The starting design is a nanobody (VHH) modelled against an MmcQ/YjbR family DNA-binding protein. Every structure and outcome here is computed, with each effect judged by comparing predicted interfaces, and none is measured.

Target sequence: MASAESFTRIAIALPDTVSAPHFDRTAFRVKRIFATLAGDGLSANIKFELDEQEFKCQLAPDLFQAIDNGWGRQGWTTMWLAPATDEDVQAALRMAHGHALGPAKKKR

Starting design: EVQLVESGGGLVQAGESLRLSCAASGSISRFRIAGWYRQPPGKQREGVAAINRRGNTMYAESVKGRFAISKANAKNTVYLQMNSLRPEDTAVYYCKVRIGDDYYWGQGTQVTVSS

Computed backbone of the complex, before any changes:
């Protein structure tokens, strides 16, 4: 069972990752923020590519739901920590971290 | 244009294994994501497994621990190793890949798992 503590430990262990307070959440970033942890420790928001978001939400709907707004349409996805294993958290964070190291996608 | 050819399907007994291959006819060194979907008889097509360019994998809960997706970029091929097969795994299996902004589908290969 994953927790706010294990989520944080796994996120910080990823290369070049720093954390910082962000309102009532904790943000994790390299070039860009790729994850935030809710203040209550029950969930996290993680940014995936849209194809990955679709797969995760379809394949593991108890763990992942796209955020129901424009952030969700950009790939931001809620992950629930209680039903997750630390292995689930590590896999999700590695995926999002890898994309955040690359250049931002631009319109034009 | 990329063509995908699936192979490795067939009729097997429950508990046996199969390995599906999805060979691409063009350059695939830059798959963004590749995956396997299946359509069970009388049901909607569902995702089974996916692998991104970095090698991160994703699985449906029903196959986790039994199936393994992989790819060999040098061979332009995506694989699905299916172990401990169950009758519920009976379906037409489709390969789907994304190269650039385009998606490509295979024609499908039948997997039938009998009791």

Residues are numbered sequentially along each chain, without an antibody numbering scheme. The binder lies against a helical surface of the target. Its I33, R98 and Y103 gather around target D51, while its Y37 and A50 rest on target F55. In CDR2, N52 hydrogen-bonds to target E52, R54 meets target G98, N56 touches target M95, and M58 lies across target E52, F55, K56 and M95. This design is the first lead.

## Trial 1: I33F

What happens when binder I33, in CDR1, becomes aromatic?

Prediction: I33F is expected to enhance affinity greatly and becomes the current lead. Both side chains pack against target D51, so the differences lie elsewhere. Binder K96 and R98 gain salt bridges to target E54 and E49, respectively, while binder K64 loses its bridge to target D88. The larger ring may settle the binder into a position that pairs its charges better.

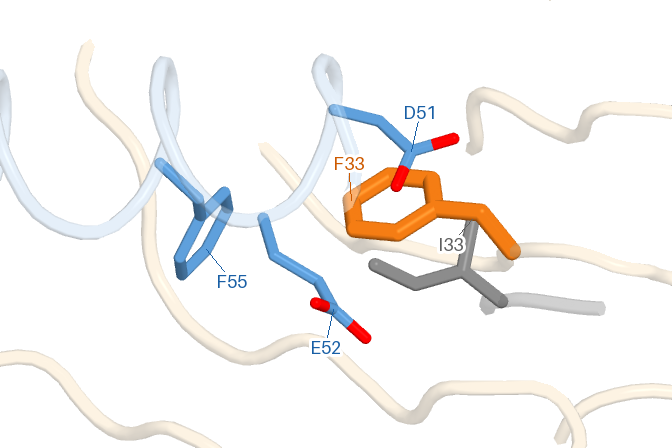
I33F beside target D51, E52 and F55, with the old side chain gray, the new one orange and the target's residues blue. Here and below, any dashes link polar atoms that lie close in one sampled model; a bond that most other predictions lack is treated as absent in the text.

## Trial 2: N56F

What does a ring do at binder position 56, in CDR2?

Prediction: N56F is disfavored by the calculation, and the lead stays. Asparagine touches target M95, and phenylalanine reaches target R94 as well. A hydrophobic ring seems a reasonable partner for methionine, and these contacts do not explain the loss.

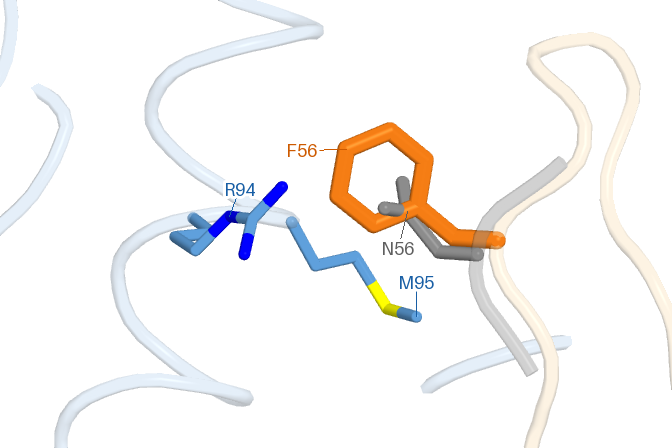
N56F with target R94 and M95.

## Trial 3: F33I/R53S/Y103W

How does the lead respond to F33I/R53S/Y103W, one change in each CDR?

Prediction: Predicted affinity decreases sharply. Isoleucine at 33 touches target D51, E52 and F55, while position 53 has no lasting contact before or after. W103 packs on target D51 and F55 but lacks tyrosine's hydrogen bond to D51. Binder R98 loses its bridge to target E49, and binder K64 regains target D88. Undoing trial 1 probably contributes, though the changes are not separated.

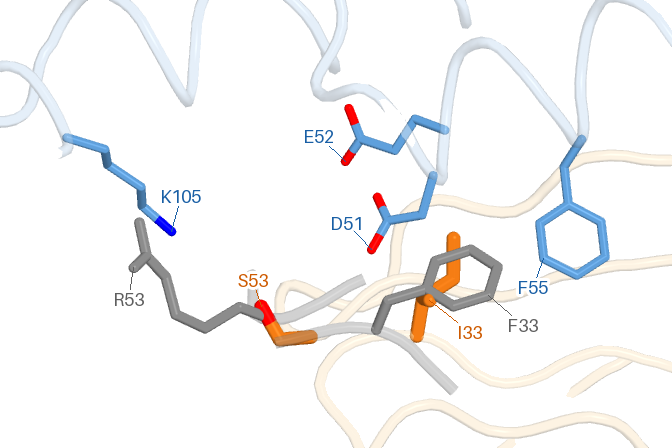
F33I and R53S with target D51, E52, F55 and K105.

## Trial 4: N52R

Target E52 is acidic, so what follows if the binder's N52 becomes arginine?

Prediction: N52R is predicted to destabilize the complex severely. Asparagine hydrogen-bonds to target E52, whereas the arginine variant cannot be placed with confidence. Opposite charges need a suitable geometry to pair, and arginine may be too long here.

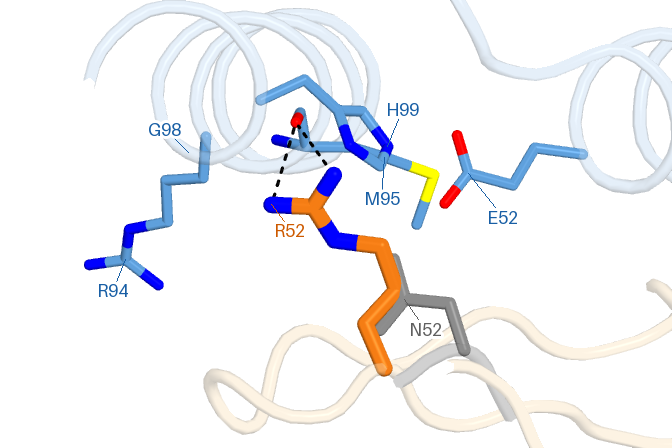
N52R with target E52, R94, M95, G98 and H99.

## Trial 5: N52T/R54L

What is the effect of N52T/R54L, both in CDR2?

Prediction: The pair is strongly disfavored by the calculation. Binder T52 touches target E52 without asparagine's hydrogen bond. Binder L54 still packs on target G98, but its nonpolar side chain cannot copy arginine's hydrogen bond to that backbone. Either loss could matter.

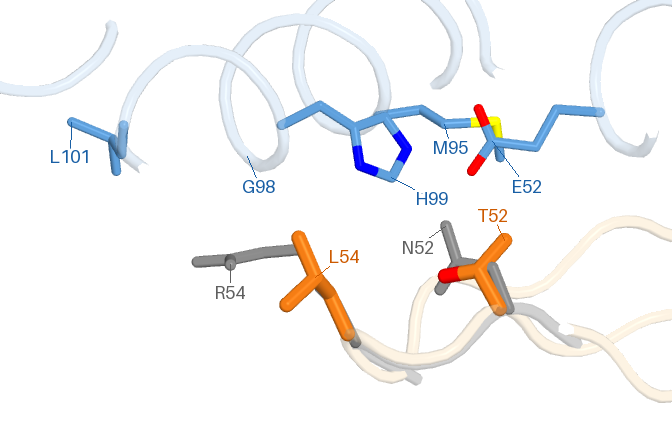
N52T and R54L with target E52, M95, G98 and H99.

## Trial 6: R32K/F33V/N52T

What comes of shortening side chains in CDR1 and CDR2 with R32K/F33V/N52T?

Prediction: The set is expected to reduce affinity greatly. In the lead, binder R32 grazes target E49 and K105, F33 rests on target D51, and N52 bonds to target E52. The variant has no reliable pose, so its contacts cannot be read and no single change can be blamed.

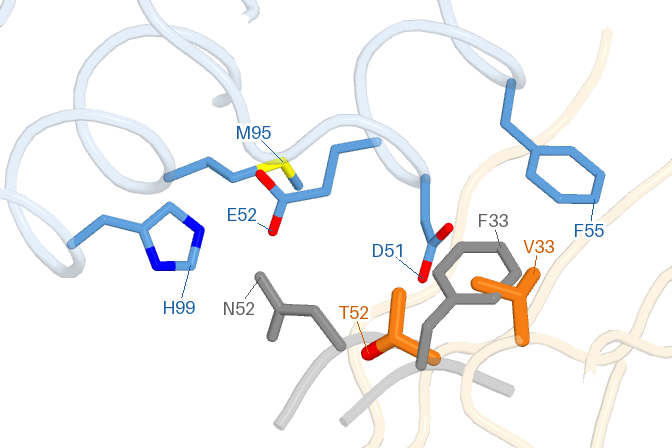
F33V and N52T with target D51, E52, F55, M95 and H99.

## Trial 7: F33R/R54L/Y59L

How does F33R/R54L/Y59L fare, with a positive charge added to CDR1 and one taken from CDR2?

Prediction: It is predicted to impair binding severely. The changes replace the binder's ring against target D51, its hydrogen-bond donor to target G98 and a tyrosine that skims target L59. The model finds no dependable placement, so whether binder R33 could pair with the nearby acids remains unknown.

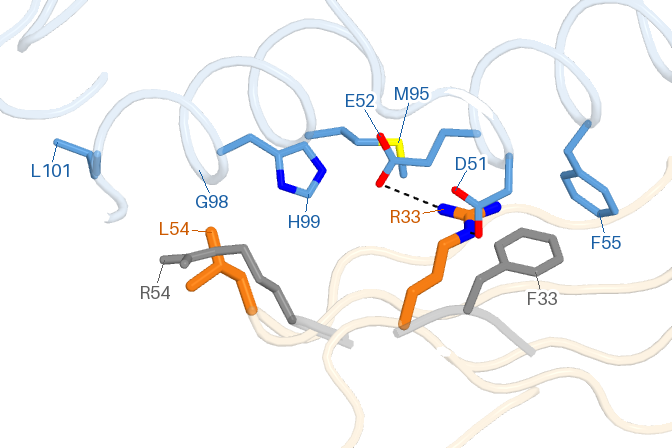
F33R and R54L with target D51, E52, F55, M95 and G98.

## Trial 8: N52H/K96R/Y103F

What about N52H/K96R/Y103F, where each replacement in CDR2 or CDR3 keeps some of the old chemistry?

Prediction: Predicted affinity decreases steeply. The original binder residues make polar links to target E52, E54 and D51, respectively, and the variant's pose is uncertain. Such links depend on reach and direction, which even similar side chains may fail to preserve.

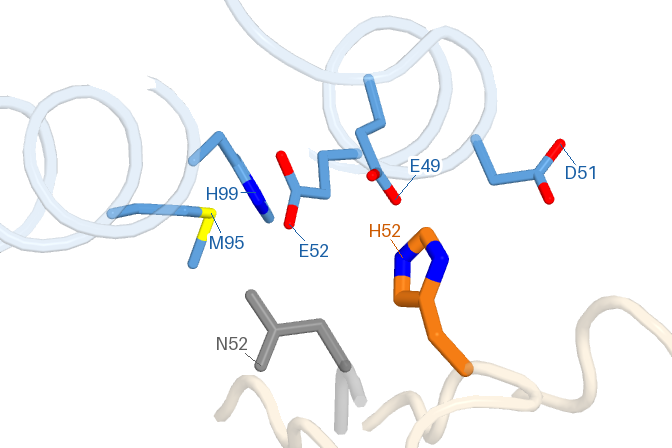
N52H with target E49, D51, E52, M95 and H99.

## Trial 9: S29A

Does the hydroxyl of binder S29, in CDR1, matter?

Prediction: S29A leaves predicted affinity essentially unchanged, and the lead stays. Neither serine nor alanine keeps a contact with the target, which probably accounts for the indifference.

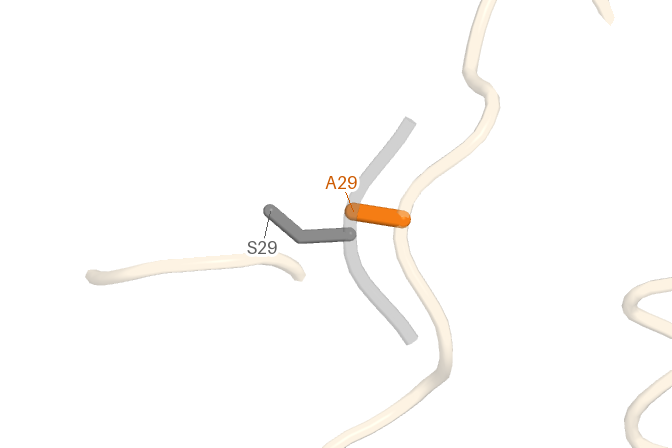
S29A, with no target residue near enough to be drawn.

## Trial 10: R30S/N56F/Y103A

What happens when N56F returns as part of R30S/N56F/Y103A?

Prediction: The combination is predicted to stabilize the complex and becomes the current lead. Binder position 30 stays clear of the target, and F56 again adds target R94 to M95. Alanine at 103, in CDR3, gives up tyrosine's packing and hydrogen bond with target D51. Binder K96 now bridges to that aspartate and binder R98 packs against it, losing target E49, while binder F33 gains target E52.

Removing the tyrosine may give the basic side chains better access to target D51. Since N56F alone was disfavored, its companions appear to matter, but neither is tested by itself.

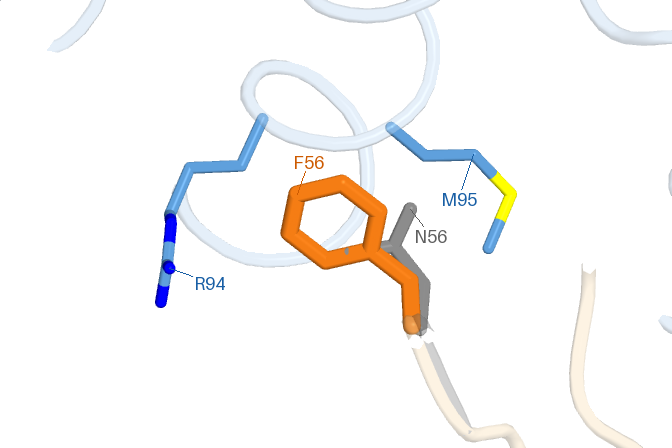
N56F with target R94 and M95.

## Trial 11: R32Y

What if binder R32, in CDR1, trades its charge for a ring?

Prediction: R32Y is expected to reduce affinity and is not kept. In the current lead, arginine forms a salt bridge with target E49. Tyrosine packs against target K105 instead, and binder F33 loses touch with target E52. The new packing apparently does not repay the lost charge pair.

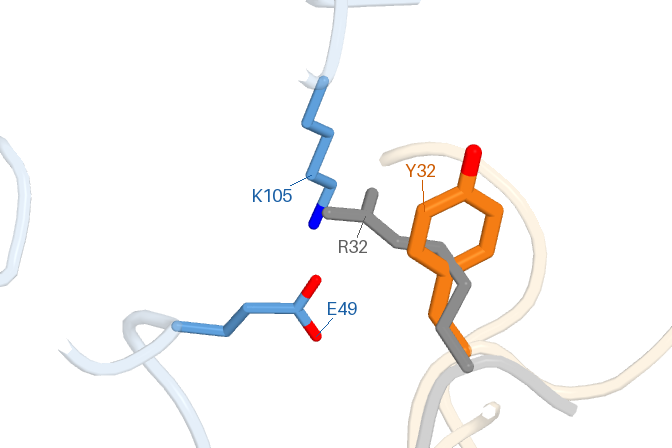
R32Y with target E49 and K105.

## Trial 12: N52Y

How does tyrosine do in place of binder N52?

Prediction: N52Y is heavily disfavored by the calculation. Asparagine's hydrogen bond to target E52 gives way to a model with no trustworthy pose. Tyrosine can donate a hydrogen bond too, but its hydroxyl probably sits too far out.

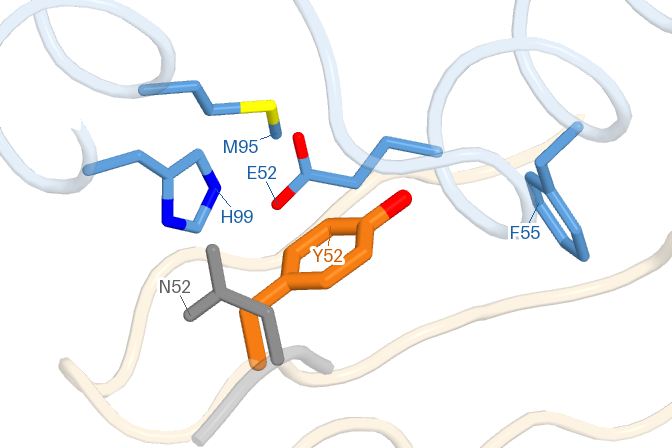
N52Y with target E52, F55, M95 and H99.

## Trial 13: F56L/Y59V

What follows from F56L/Y59V, which makes two CDR2 rings aliphatic?

Prediction: The pair is predicted to improve binding and becomes the current lead. Binder L56 keeps the packing on target R94 and M95, and binder V59, like the tyrosine, only brushes target L59. The binder's framework residue A60 now packs on that target leucine. Smaller side chains may let this stretch sit closer, though the credit cannot be divided.

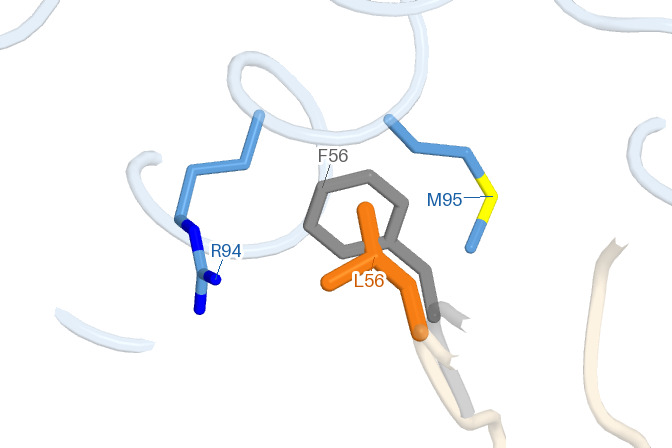
F56L with target R94 and M95.

## Trial 14: N52Q/R54S

What does N52Q/R54S do, lengthening one CDR2 side chain and shortening another?

Prediction: It is predicted to destabilize the complex greatly. Binder Q52 keeps an amide but leaves target E52, packing on target M95 and hydrogen-bonding to target H99. Binder S54 loses arginine's contact with target G98. The new hydrogen bond seems not to make up for what the pair gives away.

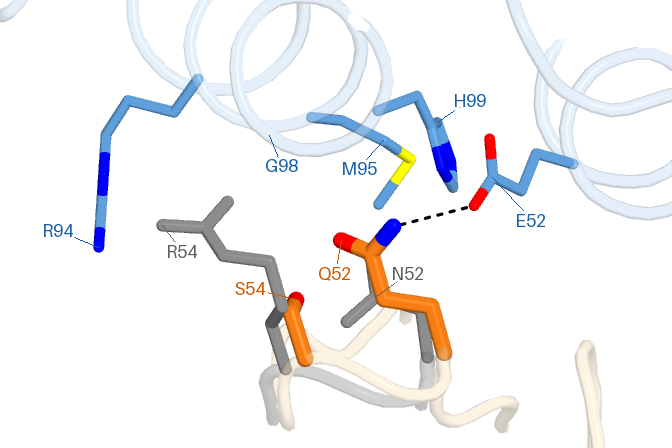
N52Q and R54S with target E52, R94, M95, G98 and H99.

## Trial 15: L56N/M58Y/D101Q

How does the interface respond to L56N/M58Y/D101Q, in CDR2 and CDR3?

Prediction: Predicted affinity decreases greatly. Binder N56 retains target R94 and M95, and Q101 loses aspartate's faint contact with target R108. Binder Y58 keeps target F55 and K56 and reaches L59, but gives up methionine's contacts with E52 and M95. Binder F33 also loses target F55, and binder G47 its backbone hydrogen bond to target Q58. A rigid ring may fit less well than flexible methionine, although M58Y is not isolated.

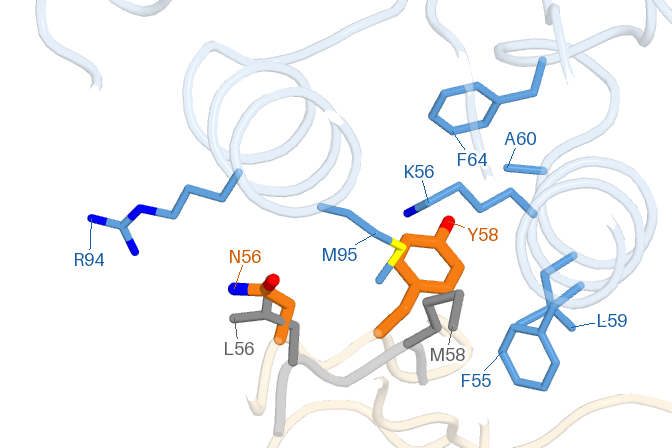
L56N and M58Y with target F55, K56, L59, R94 and M95.

## Trial 16: N52T

What does N52T do on its own?

Prediction: It is expected to reduce affinity, so the lead stays. Binder T52 packs on target E52 and M95 but lacks the hydrogen bond to E52. Because threonine is close to asparagine in size, this suggests that the bond itself matters.

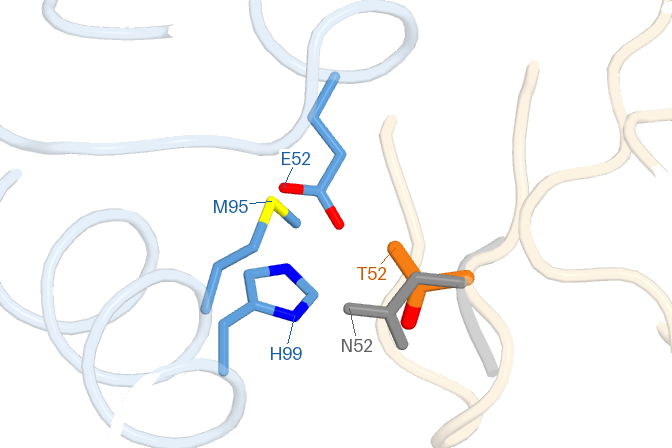
N52T with target E52, M95 and H99.

## Trial 17: V59M

Does a longer side chain at binder position 59 make a difference?

Prediction: The calculation is about neutral on V59M, and valine stays. Both residues only graze target L59, so the extra length appears to find little to pack against.

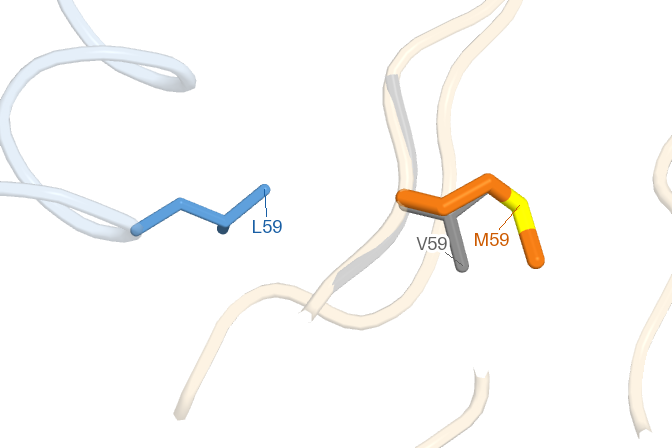
V59M with target L59.

## Trial 18: F33H

What happens with a smaller, more polar ring at binder position 33?

Prediction: F33H is predicted to impair binding and is not kept. Phenylalanine here spans target D51, E52 and F55, whereas histidine touches only D51. Binder R45 also loses its backbone hydrogen bond to target Q58. The larger nonpolar ring probably fills this spot better.

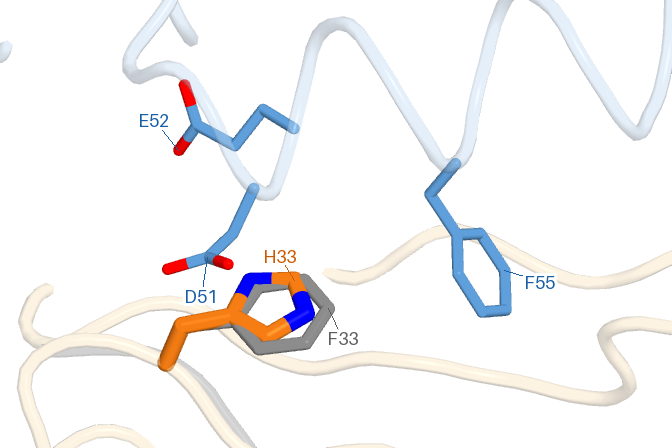
F33H with target D51, E52 and F55.

## What the predictions favor

The best design overall is the lead from trial 13, carrying R30S/I33F/N56L/Y59V/Y103A. Its modelled interface is confident, and its predicted affinity is far above the starting design's.

Final design: EVQLVESGGGLVQAGESLRLSCAASGSISSFRFAGWYRQPPGKQREGVAAINRRGLTMVAESVKGRFAISKANAKNTVYLQMNSLRPEDTAVYYCKVRIGDDAYWGQGTQVTVSS

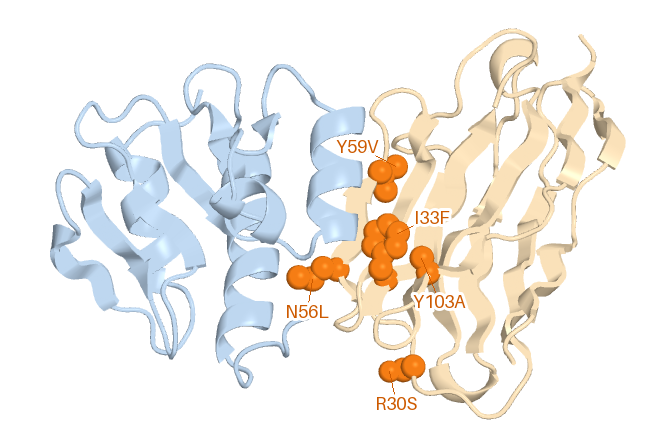
The final complex, with the target pale blue, the binder pale orange and the side chains that differ from the start as orange spheres.

The predictions favor basic side chains facing the target's acidic patch: binder R32 at target E49, K96 at D51 and E54, and R98 at D51. They also favor nonpolar packing around target F55 and M95, supplied by binder F33, Y37, A50, L56 and M58. Phenylalanine at 33 has the clearest support from single changes. Binder N52 supplies a short amide for target E52, and every design that replaces it is disfavored.

Around this core, binder R54 rests on target G98, A60 meets target L59, and the backbone at R45 and G47 bonds to target Q58. Binder positions 29 and 59 tolerate the single changes tried, and a small residue at 103 is favored in combination.

The calculations argue against replacing binder N52, putting a smaller side chain at 33 or giving up the charge at 32. Binder R54 and M58 also look worth keeping, though their replacements are disfavored only alongside other changes.